# Designing a minibinder against arsenate reductase

The surface this binder covers on bacterial arsenate reductase is a patchwork of loops and helices, where charged and polar side chains surround a few nonpolar ones. The binder is a helical miniprotein of 68 residues.

Target sequence: MKTIYGIKNCDSVKKARKLLEEHQVEYQFHDFRVDGITKILVANWLKSVPHTLLLNKRSTTWKQLDGSIQSIVDAGASNQDIIDLFIAHPTLIKRPVLVNENNEITVGFREQDYLAHCK

Starting binder sequence: SVFYLARQAANFSPEEKRELRELMRREFEREMREGDWTDDEKAFLRREYEAAKGDADALAAFMLKFFQ

Structure prediction before any mutation:
């Protein structure tokens, strides 16, 4: 079973879900705000993708963080620091995160090639 | 780019500031159409834009903070 993680009312998540549904691709949706997020879940993603790929610096959450926090992260945060940050501020996670049945992880949405990641 | 001009806003004449505000307005509306935002983020950004739009320096600071 494929899983899309994100926030229900995010533009990229809406587009990803619409595309999969239009092509009759079966998936589960995990909403960070409803279903929560755990350190174990994030740690598992970090086995396959670097934390710099997961951090959404375009989010208003990031833009409103204390500049000292931003500087520490930019200077080289550990995986544990990023896990703690994501648990405190789930909106910092790039959306969507797609986890396929083979545990391949795709971060973000690009309509041109998204279906290829579902095969 | 509009962001380069935004960083220079304090140095502009009133006429240049009027033109810069229009360029920033177009970029803001483009982000609302094409950017990747949550509904809550769009509502927040719209409120901040409306509060800043009458002052070129305030609008430039807003645009640089959230869209650069």
């Amino acid at each position: 079973m494929k899983t899309i993680y994100g926030i229900k009312n995010c533009d990229s998540v809406k587009k990803a879900r619409k595309l999969l549904e239009e092509h009759q691709v079966e998936y589960q949706f995990h909403d960070f705000r409803v279903d929560g997020i755990t350190k174990i879940l994030v740690a598992n993603w970090l086995k396959s993708v670097p934390h710099t790929l997961l951090l959404n610096k375009r989010s208003t959450t990031w833009k409103q963080l204390d500049g000292s926090i931003q500087s520490i992260v930019d200077a080289g945060a550990s995986n544990q620091d990023i896990i703690d940050l994501f648990i405190a501020h789930p909106t910092l996670i790039k959306r969507p995160v797609l986890v396929n049945e083979n545990n391949e992880i795709t971060v973000g949405f690009r309509e041109q090639d998204y279906l290829a990641h579902c095969k | 780019s509009v962001f380069y001009l935004a960083r220079q806003a304090a140095n502009f004449s009133p006429e240049e500031k009027r033109e810069l505000r229009e360029l920033m307005r177009r970029e803001f509306e483009r982000e609302m159409r094409e950017g990747d935002w949550t509904d809550d983020e769009k509502a927040f950004l719209r409120r901040e834009y409306e509060a800043a739009k009458g002052d070129a320096d305030a609008l430039a600071a807003f645009m640089l903070k959230f869209f650069q």

One part of the site comprises target Ile7, Asn9, Cys10, Asp11, Ser12 and Lys14, which meet a binder loop and the beginning of helix 3. Another runs from target Arg58 to Gln64 and faces binder helices 2, 3 and 4. Target Arg33 and Arg95 add further positive charge.

Every structure and binding outcome here is computed, and none comes from a measurement. Each variant is built on, and compared with, the best design so far, called the reference.

## 1. D36K

With D36K, predicted binding to the target gets worse. Binder Asp36, in the loop, rests against target Ser12 and hydrogen-bonds to its side chain and backbone. It also lies near the like charge of target Asp11, so lysine might seem attractive. Yet the variant cannot be placed reliably on the target, suggesting that a short hydrogen-bond acceptor matters more here than charge matching. Asp36 stays.

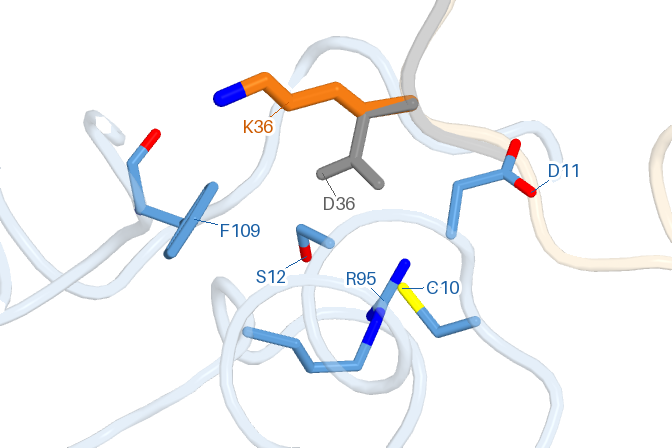
D36K is laid onto the reference pose near target Asp11 and Ser12, with the old side chain gray, the new one orange and target residues blue. In every panel, a dashed line is a polar contact in that particular model; the text counts only contacts that most of the models share.

## 2. E29L+T38L

E29L+T38L in the binder is expected to raise affinity for the target greatly. Binder position 29, in helix 2, makes no lasting contact before or after. In the loop, Thr38 touches target Ile7 and Cys10, while Leu38 also reaches Thr91 and Arg95. The larger nonpolar side chain plausibly fills this recess better, though the pair does not separate the two contributions. Both substitutions enter the reference.

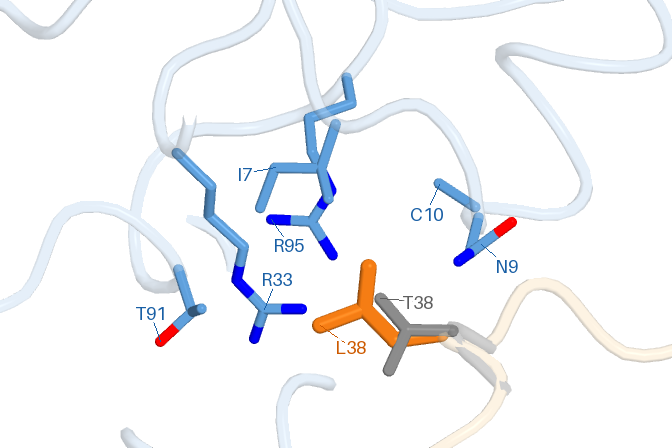
T38L is shown among target Ile7, Cys10, Thr91 and Arg95.

## 3. L38S

In a word, the prediction for L38S is worse, and by a wide margin. Binder Ser38 keeps only the contact with target Cys10, giving up Ile7, Thr91 and Arg95. Binder Glu41 gains a salt bridge to target Arg95, but that does not compensate. This substitution isolates position 38 and supports the idea that nonpolar bulk is valuable there. Leu38 stays.

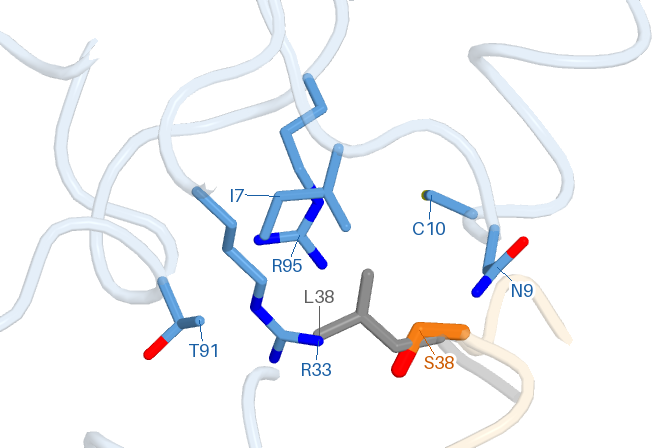
L38S is shown with target Ile7, Cys10, Thr91 and Arg95.

## 4. D39E

Compared with the reference, D39E produces much looser predicted binding. Binder Asp39, at the start of helix 3, lies against target Asn9, shares a backbone hydrogen bond with it and forms a salt bridge to Lys14. Glu39 holds none of these, and binder Trp37 loses its backbone bonds to target Asp11. Since the charge is unchanged, the extra methylene probably spoils a close fit. Asp39 is retained.

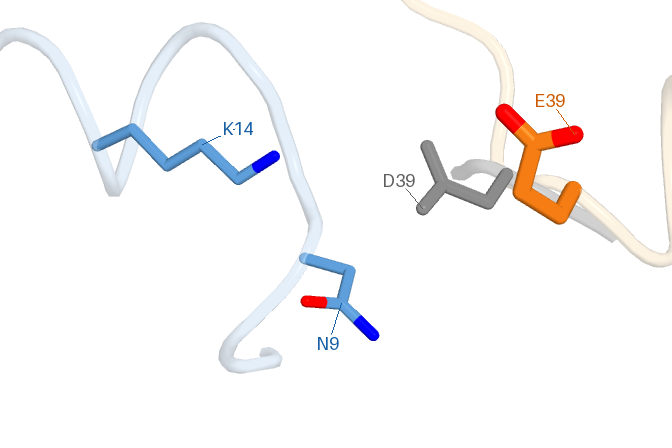
D39E appears beside target Asn9 and Lys14.

## 5. K42M

The modelled interaction of the K42M variant loses a great deal of strength against the reference. Binder Lys42, in helix 3, forms a salt bridge with target Asp11 that uncharged methionine cannot replace. Backbone hydrogen bonds from binder Trp37 to target Asp11 and from binder Asp39 to target Asn9 also disappear. The lysine, which is kept, may help hold this whole segment in register.

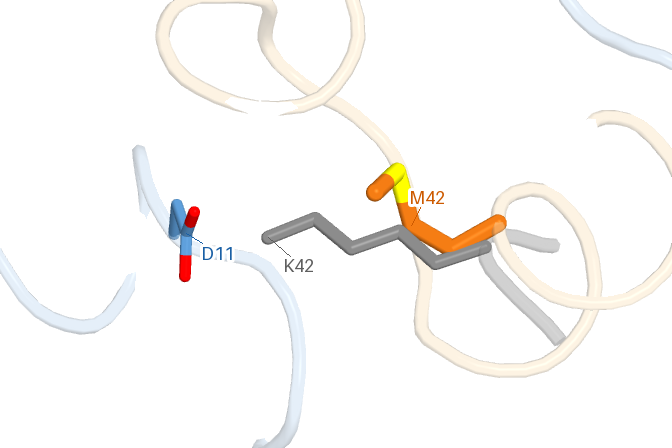
K42M is shown next to target Asp11.

## 6. L45Q

In the prediction, the L45Q variant looks like a far worse binder than the reference. Binder Leu45, in helix 3, sits against target Thr60, whose methyl group offers a small nonpolar surface. With glutamine, no dependable binding arrangement emerges. Burying a polar amide here may be costly, although there are no trustworthy new contacts to confirm it. Leu45 remains.

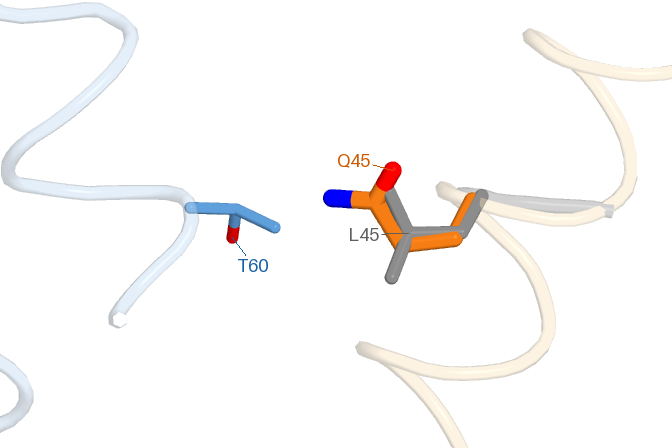
L45Q is overlaid on the reference pose beside target Thr60.

## 7. D39H

When it comes to D39H, computed binding gets much worse. Binder His39 keeps neither the aspartate's hold on target Asn9 nor its salt bridge to Lys14. The neighboring loop suffers too: binder Asp36 loses part of its contact with target Ser12, and binder Trp37 loses its bond to the backbone of target Asp11. Together with D39E, this suggests that the site needs a compact acid, so Asp39 stays.

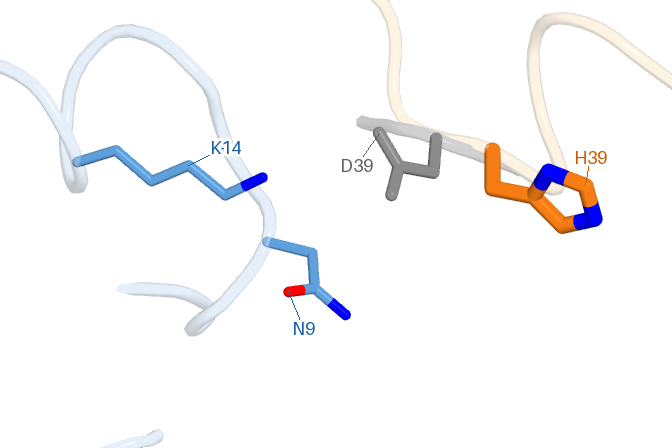
D39H appears with target Asn9 and Lys14.

## 8. D40E

D40E is expected to raise the binder's affinity for the target. Binder position 40, in helix 3, forms a salt bridge with target Arg33 as either aspartate or glutamate, so the contacts alone do not explain the gain. The longer side chain may meet the arginine with less strain. Notice that the same chemical change is costly just one position earlier. Glu40 joins the reference.

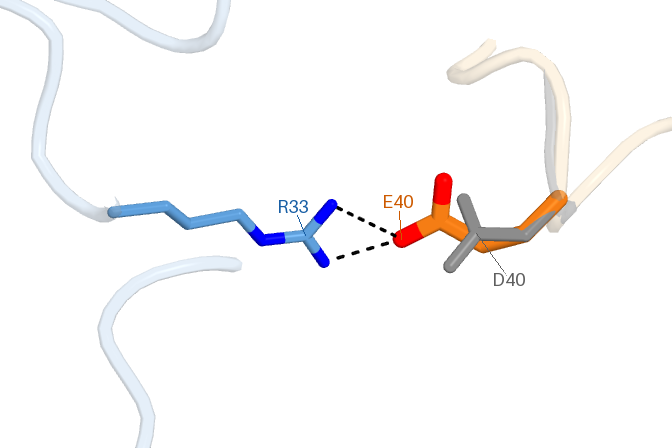
D40E is shown beside target Arg33.

## 9. K65E

The short verdict on K65E is much worse predicted binding. Binder position 65, in helix 4, only grazes target Lys63 with either side chain. One might expect an acid to be welcome near a lysine, but no salt bridge forms, and the contacts leave this large loss unexplained. The reference keeps Lys65.

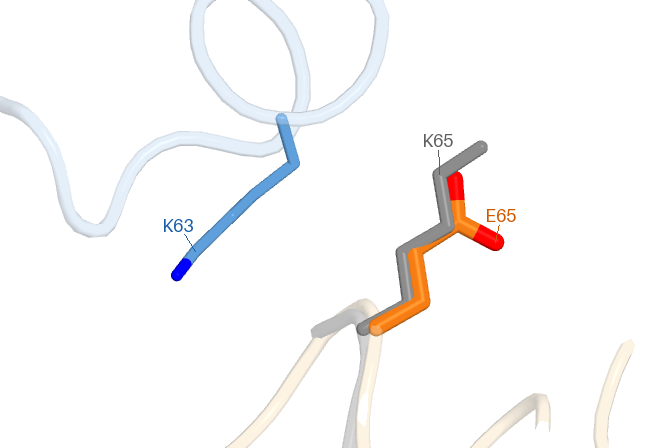
K65E is shown near target Lys63.

## 10. W37Y+L38D

Set against the reference, W37Y+L38D gives far looser modelled binding. In the binder loop, Tyr37 keeps the backbone-to-backbone bond with target Asp11 but loses the other hydrogen bond to that residue. Binder Asp38 still touches target Cys10 and gains a salt bridge to Arg33, while giving up Ile7, Thr91 and Arg95. Binder Glu41 again pairs with target Arg95.

The resemblance to L38S suggests that salt bridges are a poor trade for leucine's packing, although Tyr37 may share the blame. Neither substitution is kept.

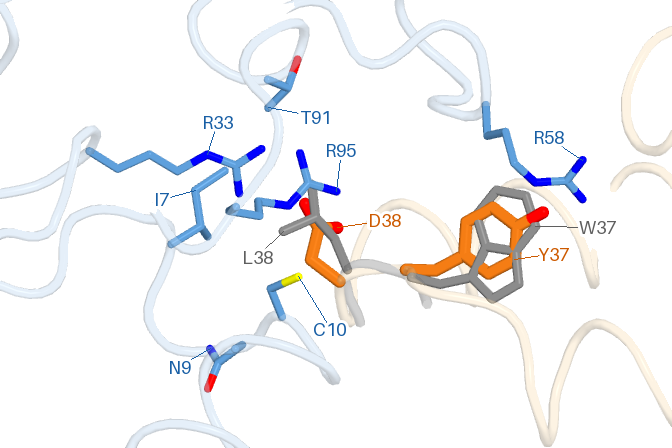
W37Y+L38D is shown among target Ile7, Cys10, Arg33, Arg58, Thr91 and Arg95.

## 11. K42H

The interaction made by the K42H variant is predicted to be much weaker than that of the reference. Binder His42 offers target Asp11 a hydrogen bond in place of the salt bridge. The binder also shifts, with its Trp37 losing a hydrogen bond to target Asp11 and its Leu38 leaving target Arg95. Histidine, shorter and mostly neutral, seems unable to anchor the segment. Lys42 stays.

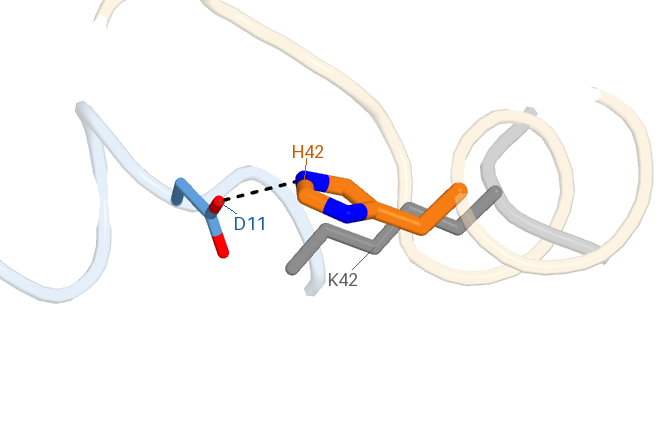
K42H appears next to target Asp11.

## 12. L5R

As modelled, the L5R variant looks like a better binder than the reference. Binder position 5 lies in helix 1, and neither leucine nor arginine makes a persistent contact with the target, so the interface offers no direct explanation. An effect on the binder's own fold or surface charge is possible. Arg5 is carried forward.

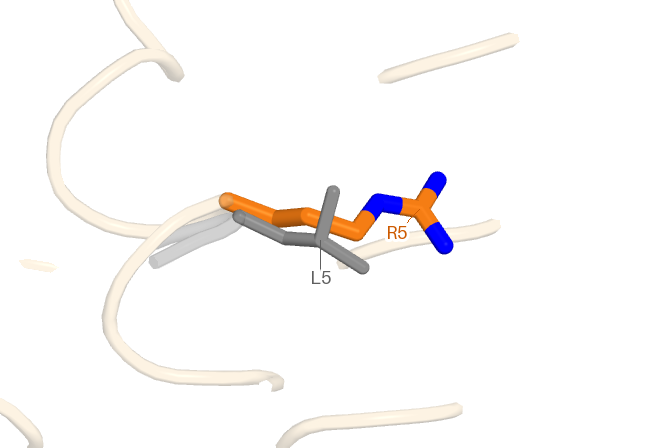
L5R is shown with no target residue close enough to draw.

## 13. L45Y

With L45Y, predicted binding gets far worse. Binder Tyr45 still lies against target Thr60, but binder Phe44 loses its contact with target Gln64, and binder Trp37 picks up one with target Arg58. The bulky ring may disturb the surrounding packing. Both tyrosine and glutamine bring a polar group and a different shape to a spot that apparently suits a medium-sized aliphatic residue. Leu45 is retained.

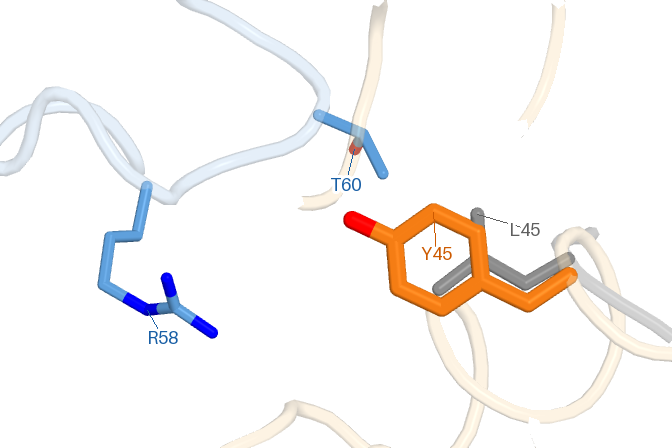
L45Y is shown with target Arg58 and Thr60.

## 14. K42N

K42N in the binder is expected to lower affinity sharply. Asn42 has no stable contact to replace the salt bridge with target Asp11, and binder Trp37 loses its backbone hydrogen bonds to that same aspartate. Methionine, histidine and asparagine all disturb this part of the loop, which points to a need for lysine's combination of reach and positive charge. The reference is unchanged.

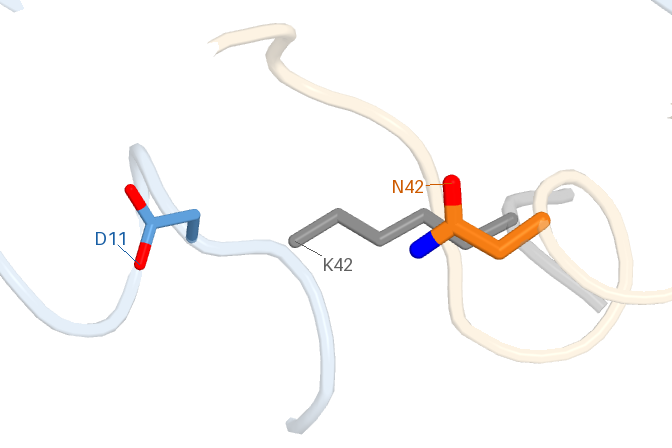
K42N is shown beside target Asp11.

## 15. E40I+K65R

Put briefly, the computed outcome for E40I+K65R is far worse. Isoleucine at binder position 40 removes the acid that pairs with target Arg33, while arginine at position 65 preserves the positive charge near target Lys63. The variant has no reliable bound position. The missing salt bridge is a natural suspect, but K65E shows that position 65 is sensitive too, so neither substitution can be singled out. Both are dropped.

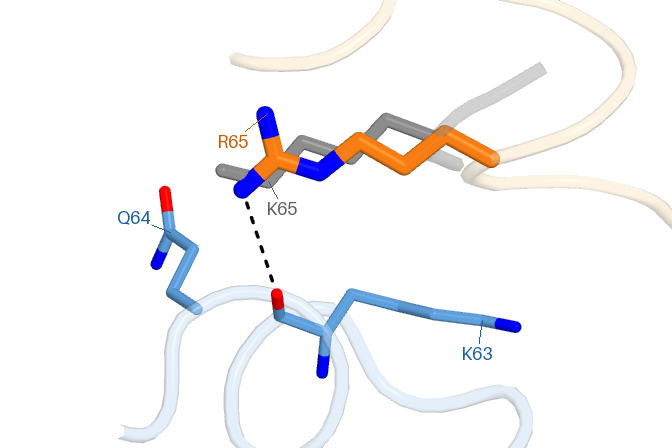
K65R is shown near target Lys63 and Gln64.

## 16. E41R

Relative to the reference, E41R produces much looser predicted binding. Binder Glu41, in helix 3, nestles against target Thr60 and hydrogen-bonds to its backbone and side chain. With arginine, the binder's placement becomes uncertain. A likely reason is that arginine cannot accept hydrogen bonds as a carboxylate does, and it brings positive charge close to target Arg95. Glu41 stays.

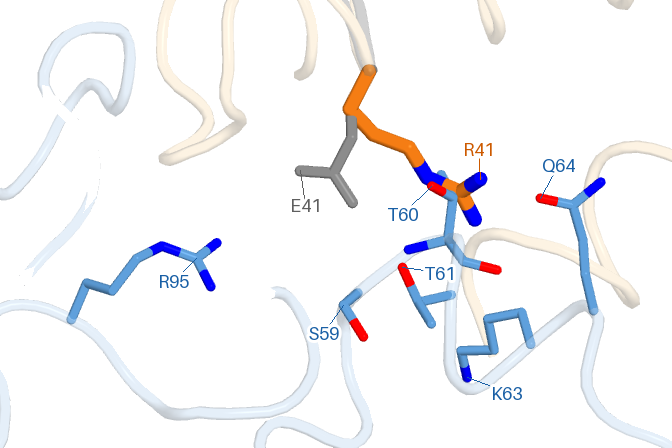
E41R is laid onto the reference pose near target Ser59, Thr60, Thr61 and Arg95.

## 17. E31D

The modelled interaction of the E31D variant keeps about the strength of the reference. Binder Glu31, in helix 2, forms a salt bridge with target Arg58 that the shorter aspartate does not maintain. That bridge therefore seems to contribute little, as is common for charge pairs exposed to water. With no clear gain, the reference keeps Glu31.

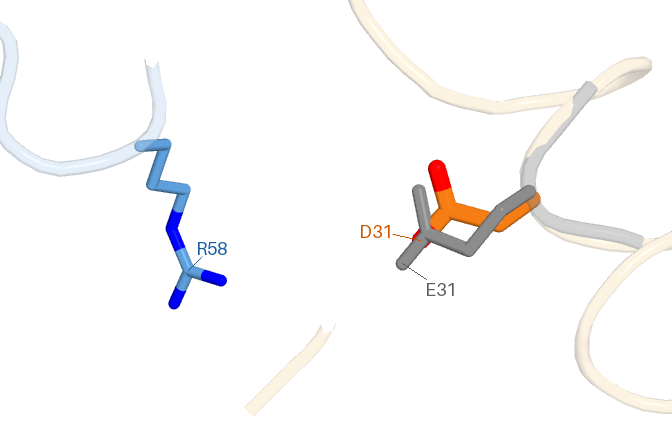
E31D appears beside target Arg58.

## 18. F44G

The F44G variant is predicted to be a worse binder than the reference. Binder Phe44, in helix 3, lays its ring against target Thr60 and Gln64, whereas glycine makes no lasting contact. Lost packing is a plausible cause, and glycine's flexibility may also destabilize the helix. Phe44 remains.

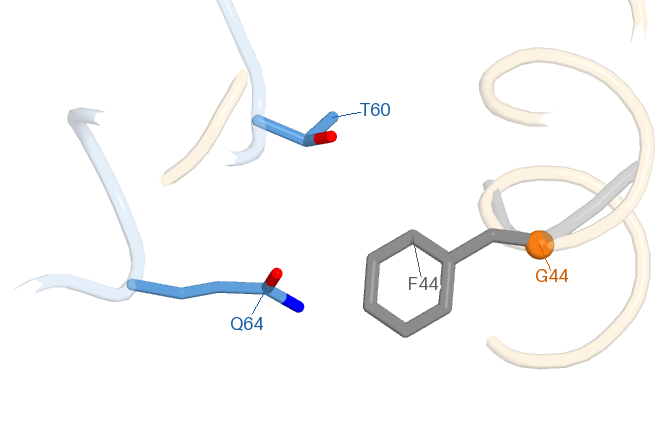
F44G is shown with target Thr60 and Gln64.

## 19. G35Y

When it comes to G35Y, computed binding gets worse. Binder Gly35, in the loop, just brushes target Asp11, while Tyr35 hydrogen-bonds to target Asn56 and leans on Arg58. Binder Asp36 also gains contacts with target Asp11. However, binder Trp37 loses its backbone bonds to that aspartate, and binder Leu38 loses target Cys10. Glycine probably permits a loop shape worth more than the added contacts, and it is kept.

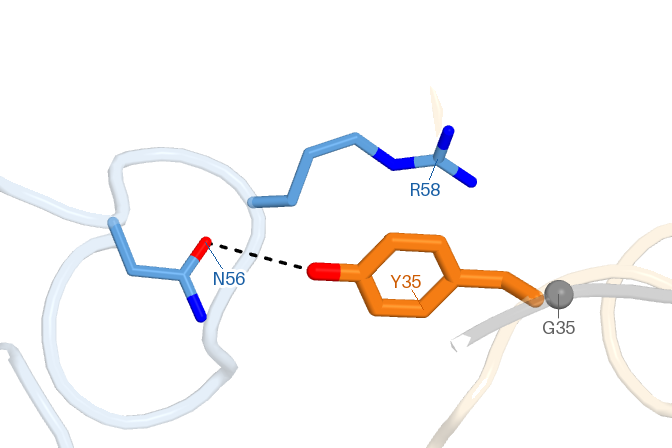
G35Y is shown beside target Asn56 and Arg58.

## The resulting design

The best design carries L5R+E29L+T38L+D40E. It is predicted to bind far better than the starting design, and its interface is modelled with confidence.

Final binder sequence: SVFYRARQAANFSPEEKRELRELMRREFLREMREGDWLDEEKAFLRREYEAAKGDADALAAFMLKFFQ

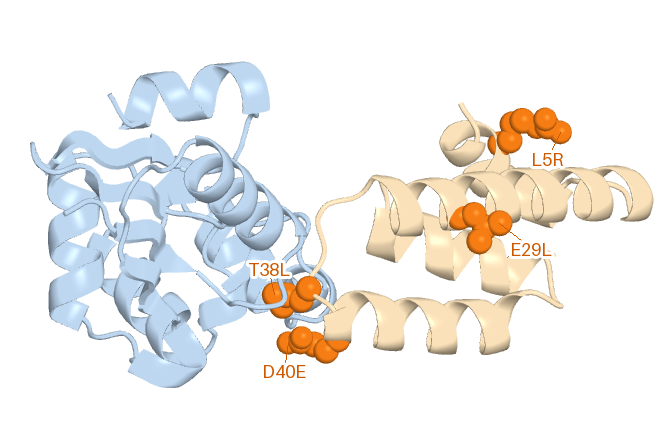
The whole final complex is shown with the target pale blue, the binder pale orange and the side chains that differ from the start as orange spheres.

## What this target wants from a binder

The predictions favor an interface carried by the binder's loop and helix 3, from position 35 to 45. In the loop, they favor glycine at 35, aspartate at 36 for target Ser12, and a backbone at 37 that can bond to target Asp11. Position 38 does best with a nonpolar leucine reaching target Ile7, Cys10, Thr91 and Arg95.

Along helix 3, they favor charges of the appropriate length: short Asp39 for target Asn9 and Lys14, longer Glu40 for target Arg33, Glu41 for target Thr60, and Lys42 for target Asp11. Binder Phe44 and Leu45 then supply aromatic and aliphatic packing around target Thr60. Elsewhere in the binder, position 31 accepts either acid, while Arg5 and Lys65 are preferred for reasons the contacts do not reveal.

The predictions argue against small polar or acidic residues at 38, larger residues at 39, charge reversal at 36, 41 or 65, and neutral residues at 42. They also disfavor removing the ring at 44 or adding polarity or bulk at 45. Be wary of any new contact that comes at the cost of the backbone hydrogen bonds to target Asn9 and Asp11.